Interviewer: The target is a substrate-binding periplasmic protein from Chitinimonas: MYRCLLALCLLCVAQAETLEVGAFSVAPWIIAAGNDKVSGALVDFYNQDVAPRAGVTLRWHGAVTVSRLVEDLRLGKLQFSPILTRTPERLQQLRFGNTLVTRFEPCLAVLPASPLKQLNRPEDLAGFTIGWTVGGKSPDFLDNPGINMDRTGVPEWELANLGKLRLGRIDAAYFSNPLTPLFFRPIASVQYRLVKIPVPPIALYPVYPPDTDPALVARMDKAIAKALSEGRLERHLSNYLPPE

The starting design is a 66-residue minibinder: MDENLPLEEQFEVFLKELKKKLKEKYGVDADAKMSVMFVAFMRFKRTGDIEEAVRWLADMMDYKPL

Folding the sequences together gives this model.
């Protein structure tokens, strides 16, 4: 009996490995905060529901631009990020987990008086300047010669782009999902409406440096999939949405 | 708090109380970004617990209690 208890105590002393975690701002999933901290539904989800299951400790860094995040993962300065879009280039530079974390439905925020009522084709955006963030992946729908991308180079790009919209410096602010502009609506100093971009949802996956141990990736994938199957991400997300 | 007020007005009422408690318990004038203060507000709306929201914000900002 005492031998079984002693063995259990020794197993409990086993150290969880620590991952240096980076993220880009995409409120309310990842919310840039002061003093190089982040909050948000994904931060809560990974800390409360994934890390214990995977046997890891997460050390969150402050939000960075997508461009900086990809570089820091590529160089091994960061060891994990909770979500990123796969692209051919990123698949060559980084190791992605296999678990789909969530899907985003991209949209544009425009001023109420904007002539854009419905978006059916890229040509409906001819002459538009569209705000996004440096290093962020946008749909190929927006990769058109008549469309000018204004990529904001600060980590807290969302309110900055809504500010650009207010000042008329951009015609539309691109958001990878509609909850982000809805989250900011009560505190943005500008009125806007959302226009759907007619493209498939954007799939988002966990991501690691290219040389990450496959066993760690497998443990994380298993923990993430289990927590997702229990509805844990949706529960955390509800804490950041207005009541209604 | 009057939950029948528009959300923006409820947030302004919350901000006044939040700033008061931060001054009393931490000796600081809040300098958090508006988005972070709004998260604190949403935590308060969900739980009804302003003290938890104050502690959460203080932790995010590295404010130390008096």
């Amino acid at each position: 009996m005492y031998r079984c208890l002693l063995a259990l105590c020794l197993l409990c002393v086993a150290q969880a490995e620590t991952l240096e975690v980076g993220a880009f701002s995409v409120a309310p999933w990842i919310i840039a905060a002061g003093n190089d901290k982040v909050s948000g539904a994904l931060v809560d989800f990974y800390n409360q529901d994934v890390a214990p299951r995977a046997g890891v400790t997460l050390r969150w860094h402050g939000a960075v631009t997508v461009s900086r995040l990809v570089e820091d993962l590529r160089l091994g300065k960061l060891q994990f990020s909770p979500i990123l879009t796969r692209t051919p280039e990123r698949l060559q530079q980084l190791r992605f987990g296999n678990t789909l974390v969530t899907r985003f439905e991209p949209c544009l925020a425009v001023l109420p008086a904007s002539p854009l009522k419905q978006l059916n084709r890229p040509e409906d955006l001819a002459g538009f300047t569209i705000g996004w963030t440096v290093g962020g992946k946008s749909p190929d729908f927006l990769d058109n010669p008549g469309i000018n991308m204004d990529r904001t180079g600060v980590p807290e790009w969302e309110l900055a782009n809504l500010g650009k919209l207010r000042l008329g410096r951009i015609d539309a602010a691109y958001f990878s999902n509609p909850l982000t502009p809805l989250f900011f609506r009560p505190i943005a100093s500008v009125q806007y409406r959302l226009v759907k971009i007619p493209v498939p949802p954007i799939a988002l996956y966990p991501v690691y440096p290219p040389d990450t141990d496959p066993a760690l990736v497998a443990r994380m994938d298993k923990a993430i999939a289990k927590a997702l199957s229990e509805g844990r991400l949706e529960r955390h997300l509800s804490n950041y949405l207005p009541p209604e | 708090m009057d939950e029948n007020l528009p959300l923006e007005e409820q947030f302004e009422v919350f901000l006044k109380e939040l700033k008061k408690k931060l001054k009393e318990k931490y000796g600081v004038d809040a300098d958090a970004k508006m988005s972070v203060m709004f998260v604190a507000f949403m935590r308060f709306k969900r739980t009804g617990d302003i003290e938890e929201a104050v502690r959460w914000l203080a932790d995010m900002m590295d404010y130390k209690p008096l």

Where does it sit?

Designer: Its second helix lies against target Phe183, Pro186 and Ile187 and the stretch from Asn239 to Pro243. Its third helix meets the target strand carrying Lys37 and Ser39. All structures and outcomes here are computed predictions, untested by experiment.

Interviewer: Would predicted binding be better or worse after changing methionine 61 to lysine?

Designer: Worse. Met61, in the third helix, makes a backbone hydrogen bond to target Asn35. The lysine variant has no reliable pose to explain the loss, and we keep the starting design.

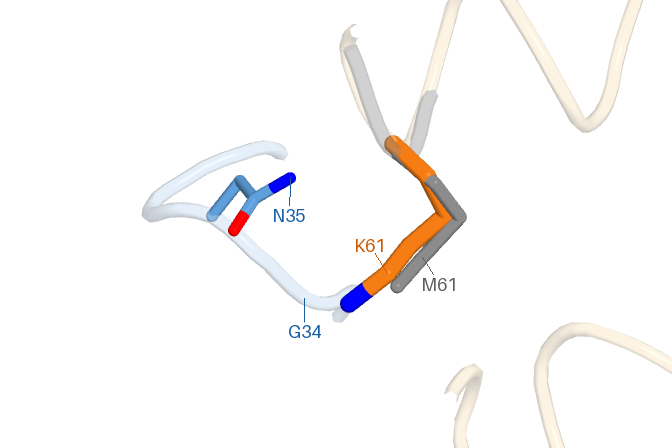
Methionine 61 to lysine, overlaid on the earlier pose near target Gly34 and Asn35, with the old side chain gray, the new orange and target residues blue. The close-ups each come from a single predicted structure, whose polar contacts are dashed; a bond that most other predictions lack is treated as absent in the text.

Interviewer: Does modelled binding survive phenylalanine 38 to leucine, methionine 42 to phenylalanine and arginine 43 to lysine?

Designer: Yes, and it improves, making this the current lead. All three sit in the second helix. Leu38 keeps the old contacts and adds target Phe184. Met42 lay against target Pro242 and Pro243, whereas Phe42 spans Phe183, Pro186, Leu241 and Pro242. Position 43 only grazes the target either way. Fuller hydrophobic packing may explain the gain, but no single substitution can claim it.

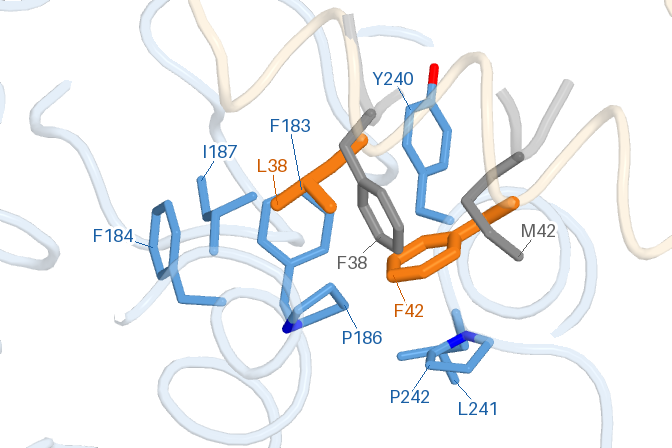
Phenylalanine 38 to leucine and methionine 42 to phenylalanine, with target Phe183, Phe184, Pro186 and Pro242.

Interviewer: Does lysine 33 to proline give better predicted affinity than the current lead?

Designer: No, far poorer, so it is set aside. This loop lysine touches target Ala33 and Gly34 and forms a salt bridge with Glu156. Proline retains only Ala33, and binder Met60 loses target Lys37. Those losses plausibly matter in this setting.

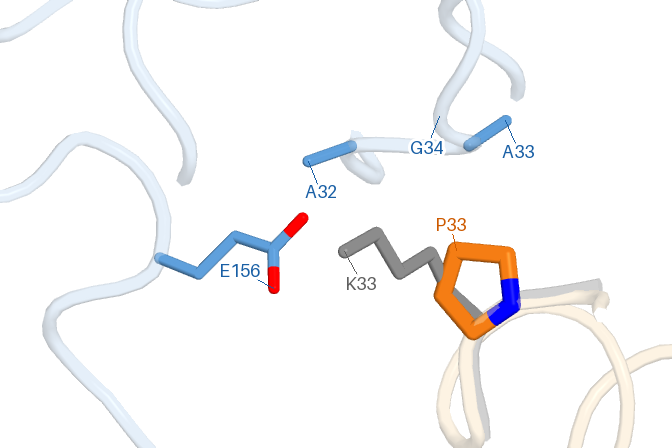
Lysine 33 to proline, with target Ala33, Gly34 and Glu156.

Interviewer: How would the prediction move with phenylalanine 42 to methionine and methionine 60 to glutamine?

Designer: Sharply down, and neither stays. Met42 loses the ring's contacts with target Phe183 and Pro186, though it reaches Tyr240. Gln60 trades packing against target Lys37 and Ser39 for a backbone hydrogen bond to Lys37. Either loss could contribute.

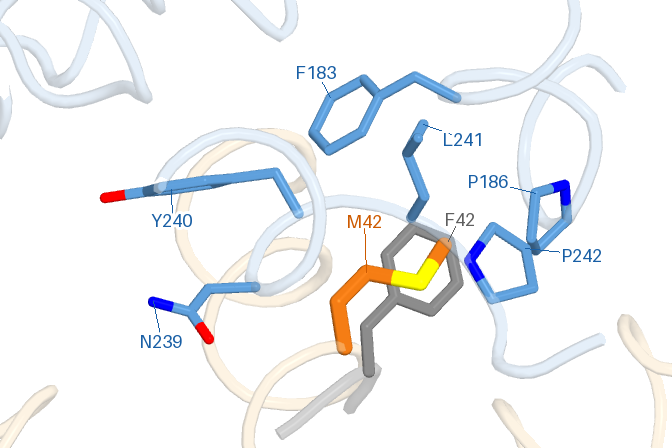
Phenylalanine 42 to methionine, with target Phe183, Pro186 and Tyr240 to Pro242.

Interviewer: Does predicted binding hold up under lysine 33 to proline with valine 39 to alanine?

Designer: Yes, it improves, and both enter the current lead. Proline again gives up the salt bridge. Ala39, in the second helix, leaves target Phe183 but still touches Tyr240, which binder Phe42 and Lys43 now engage too. Since proline alone fared badly, alanine makes the difference in this pairing, perhaps by letting the helix settle closer.

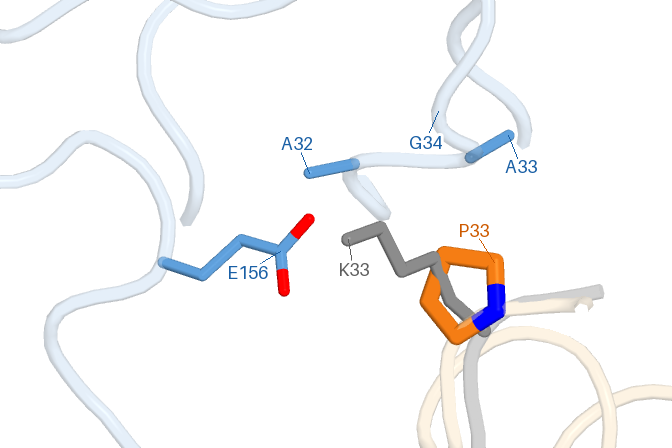
Lysine 33 to proline, with target Ala32 to Gly34 and Glu156.

Interviewer: Is arginine 46 to asparagine expected to raise affinity?

Designer: Yes, and it joins the current lead. Arg46, in the second helix, lies against target Ser238 and Asn239 and hydrogen-bonds to the Ser238 backbone. Asparagine bonds to the backbones of both Ser238 and Leu241 and rests against Pro243. A short amide seems well suited to this exposed backbone.

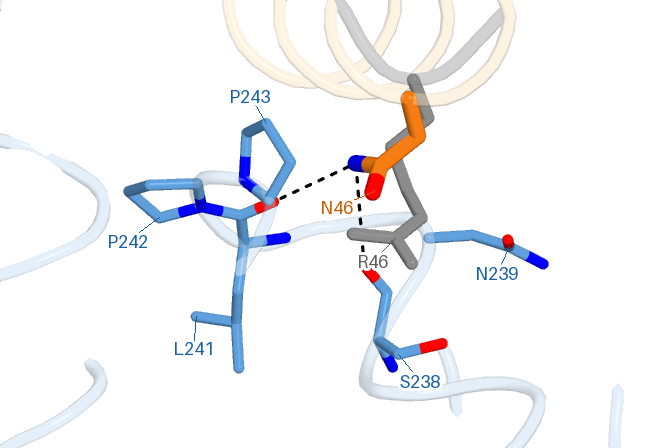
Arginine 46 to asparagine, with target Ser238, Asn239, Leu241 and Pro243.

Interviewer: Would it bind better or worse in the model after lysine 43 to arginine, lysine 45 to glutamate and asparagine 46 to tyrosine?

Designer: Much worse, so all are dropped. Arg43 leaves target Tyr240 for Asn239 and a salt bridge with Asp44. Glu45 touches target Pro243 as lysine did. Tyr46 merely leans on target Ser238, losing both hydrogen bonds. That loss is a plausible cause, though not isolated.

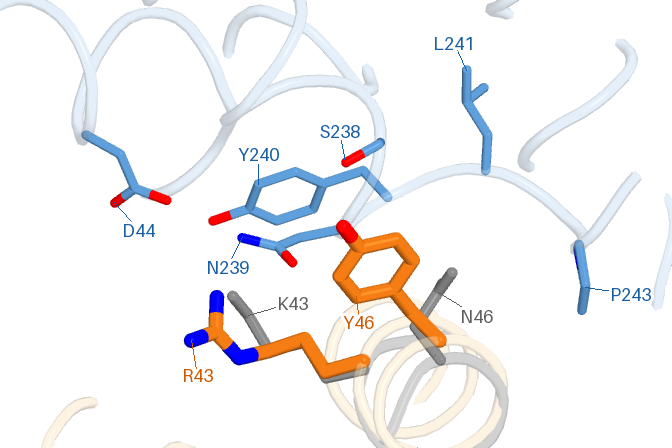
Lysine 43 to arginine and asparagine 46 to tyrosine, with target Asp44 and Ser238 to Leu241.

Interviewer: Does computed binding withstand alanine 39 to valine, asparagine 46 to arginine and methionine 61 to glutamine?

Designer: No, it weakens greatly, and the current lead stands. Val39 regains target Phe183, Arg46 bonds to the target backbone at Ser238, Asn239 and Leu241, and Gln61 bonds to it at Ala33. But binder Lys43 loses target Tyr240, and binder Trp56 loses target Ser39. Extra hydrogen bonds evidently guarantee nothing, and this restores the Pro33 and Val39 pairing that did poorly before.

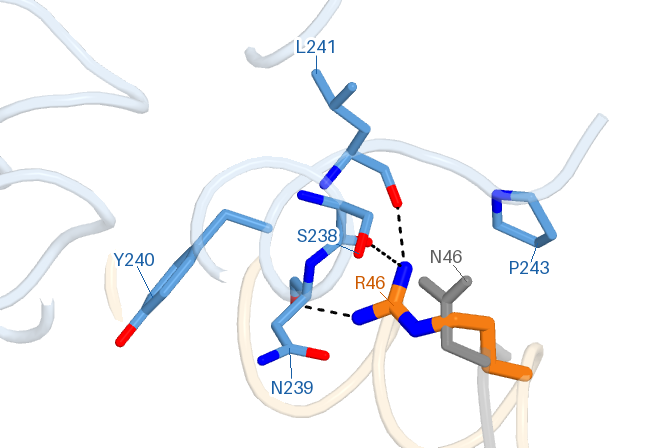
Asparagine 46 to arginine, with target Ser238 to Leu241 and Pro243.

Interviewer: Do leucine 38 to glutamate and phenylalanine 42 to proline improve predicted affinity?

Designer: No, it is far poorer, with no dependable pose, and we keep neither. Both original residues cover the hydrophobic patch around target Phe183 and Pro186. Glutamate would put a charge there, and proline could distort the helix.

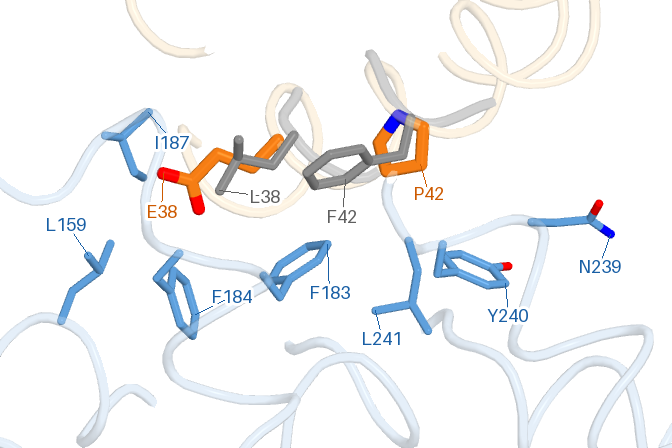
Leucine 38 to glutamate and phenylalanine 42 to proline, overlaid on the earlier pose near target Phe183, Phe184 and Ile187.

Interviewer: Better or worse predicted binding with lysine 19 to leucine, leucine 38 to phenylalanine and asparagine 46 to arginine?

Designer: Far worse, so none carries forward. Lys19, in the first helix, has no lasting target contact, while Leu38 and Asn46 both sit at the interface. Without a trustworthy pose, this step cannot apportion blame.

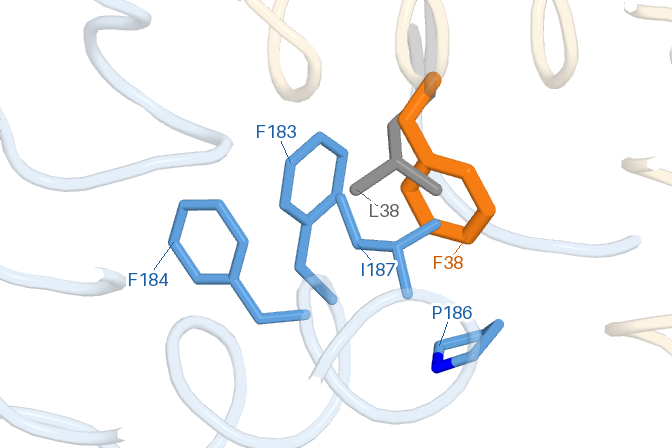
Leucine 38 to phenylalanine, with target Phe183, Phe184, Pro186 and Ile187.

Interviewer: Does modelled binding survive leucine 38 to phenylalanine alone?

Designer: No, it falls steeply, again without a settled pose, so leucine stays. The ring may be too bulky for leucine's place among target Phe183, Phe184, Pro186 and Ile187. The starting design accommodated it, so the problem probably depends on changed neighbors such as binder Phe42.

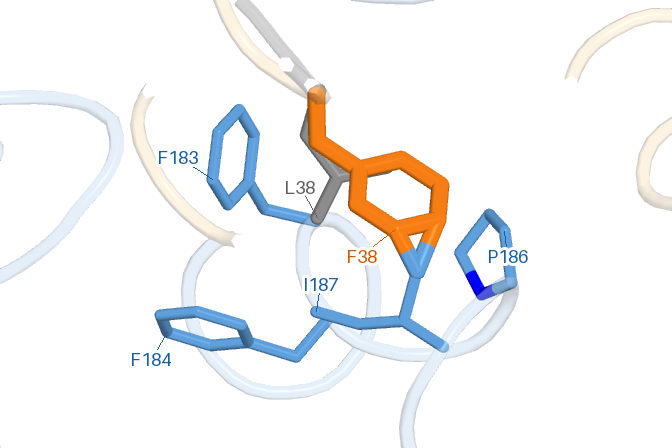
Leucine 38 to phenylalanine, beside target Phe183, Phe184, Pro186 and Ile187.

Interviewer: Does methionine 61 to arginine beat the current lead's predicted affinity?

Designer: No, it is about equal, and methionine remains. Met61 now only brushes target Ala33 and Asn35. Arginine adds a hydrogen bond to the Ala33 backbone without apparent benefit. Positive charge alone therefore seems unlikely to explain the earlier lysine result.

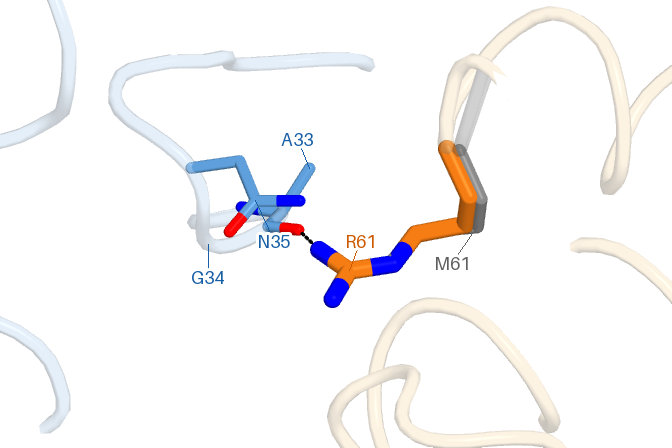
Methionine 61 to arginine, with target Ala33, Gly34 and Asn35.

Interviewer: Which way would predicted binding go after leucine 38 to serine?

Designer: Neither, it should be similar, so we keep leucine. Serine loses target Phe184 and Pro186, but retains Phe183 and Ile187 and hydrogen-bonds to the Phe183 backbone. Binder Phe41 picks up target Pro186, and binder Glu8 bonds to target Gln191, which may compensate.

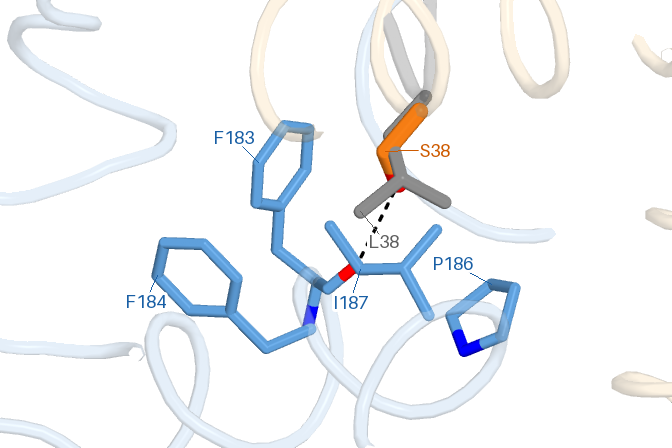
Leucine 38 to serine, with target Phe183, Phe184, Pro186 and Ile187.

Interviewer: Does binding stay intact in the model with aspartate 62 to glycine?

Designer: No, it weakens considerably, and aspartate stays. This loop residue forms a salt bridge with target Lys37. Glycine makes no stable contact, and binder Met60 loses Lys37 too. The charge pair probably anchors this edge, though glycine's flexibility could also hurt.

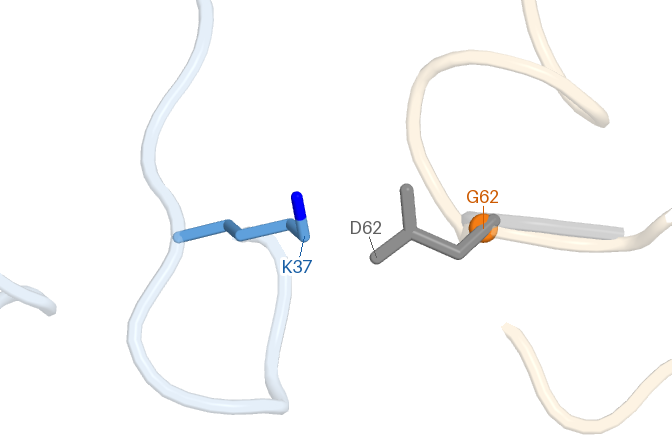
Aspartate 62 to glycine, with target Lys37.

Interviewer: Is affinity expected to rise with lysine 43 to histidine and methionine 60 to serine?

Designer: No, it is about level, leaving the current lead unchanged. His43 keeps target Tyr240 and adds Asn239, including a hydrogen bond between backbones. Ser60 gives up most of methionine's packing against target Ala33, Lys37 and Ser39. Both may be tolerated, or their effects may cancel.

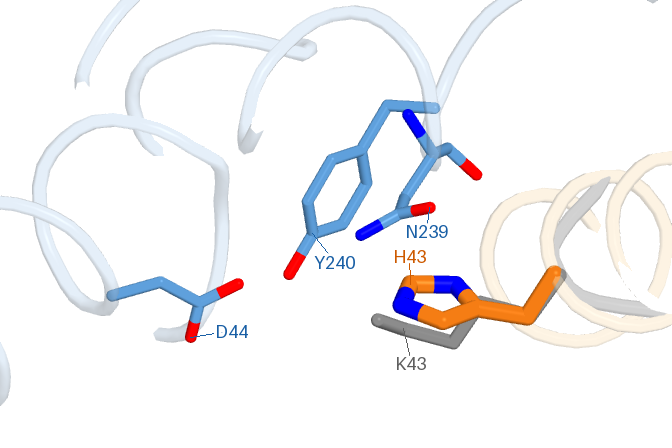
Lysine 43 to histidine, with target Asp44, Asn239 and Tyr240.

Interviewer: Would modelled binding be stronger or weaker after alanine 39 to leucine and phenylalanine 42 to leucine?

Designer: Much weaker, with no convincing pose, so both are discarded. Leu39 may crowd target Tyr240, where alanine fits, and Leu42 may not cover the ring's span from target Phe183 to Pro242.

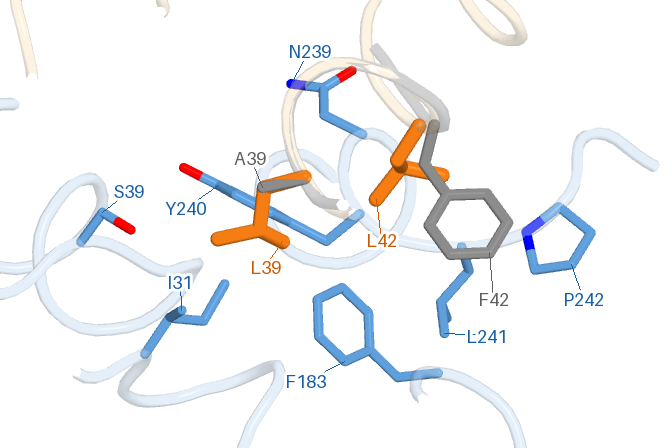
Alanine 39 to leucine and phenylalanine 42 to leucine, overlaid on the earlier pose near target Phe183 and Tyr240.

Interviewer: Does predicted binding survive phenylalanine 11 to leucine and alanine 39 to methionine?

Designer: No, it drops heavily, the pose is uncertain, and neither is kept. Phe11, in the first helix, rests on target Pro186 and Ile187, which leucine may reach less well. Methionine again adds bulk beside target Tyr240. Either could be responsible.

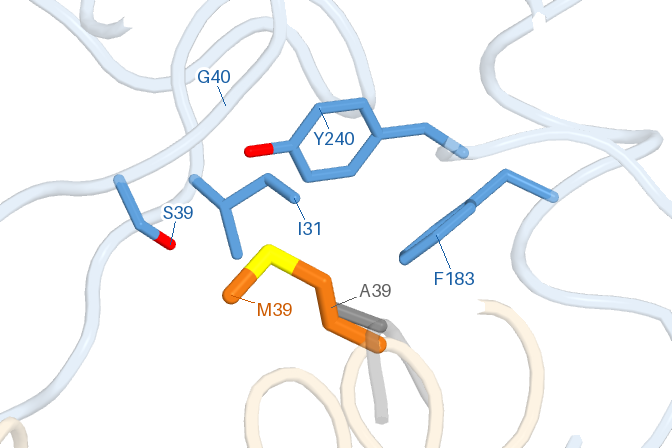
Alanine 39 to methionine, with target Ile31, Phe183 and Tyr240.

Interviewer: Which design comes out best overall?

Designer: The one with Pro33, Leu38, Ala39, Phe42, Lys43 and Asn46. It is predicted to bind far better than the start, with a confidently modelled interface: MDENLPLEEQFEVFLKELKKKLKEKYGVDADAPMSVMLAAFFKFKNTGDIEEAVRWLADMMDYKPL

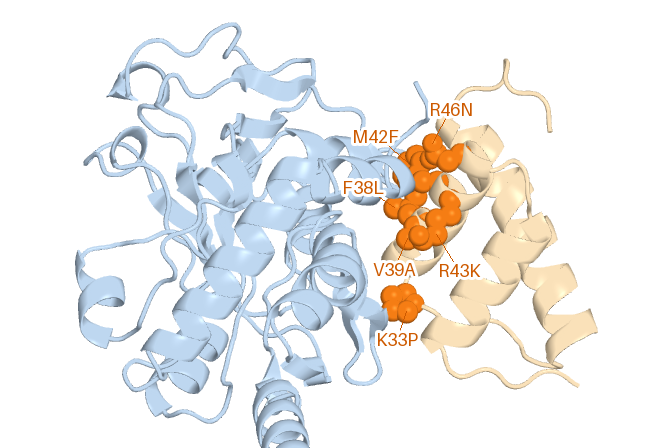
The final complex, with the target pale blue, the binder pale orange and side chains that differ from the start as orange spheres.

Interviewer: What does this target want from a binder?

Designer: The predictions favor hydrophobic coverage of the target's Phe183 to Ile187 patch, supplied here by binder Phe11, Leu38 and Phe42, with Phe42 also reaching target Tyr240 to Pro242. Serine is tolerated at 38. They favor small alanine at 39, at least alongside Pro33, asparagine at 46 to bond with the target backbone, and aspartate at 62 opposite target Lys37. Positions 43, 60 and 61 allow some variation.

They argue against phenylalanine at 38 in this arrangement and glycine at 62. Enlarging Ala39 or replacing Phe42 also looks risky, though those setbacks all involve other substitutions too.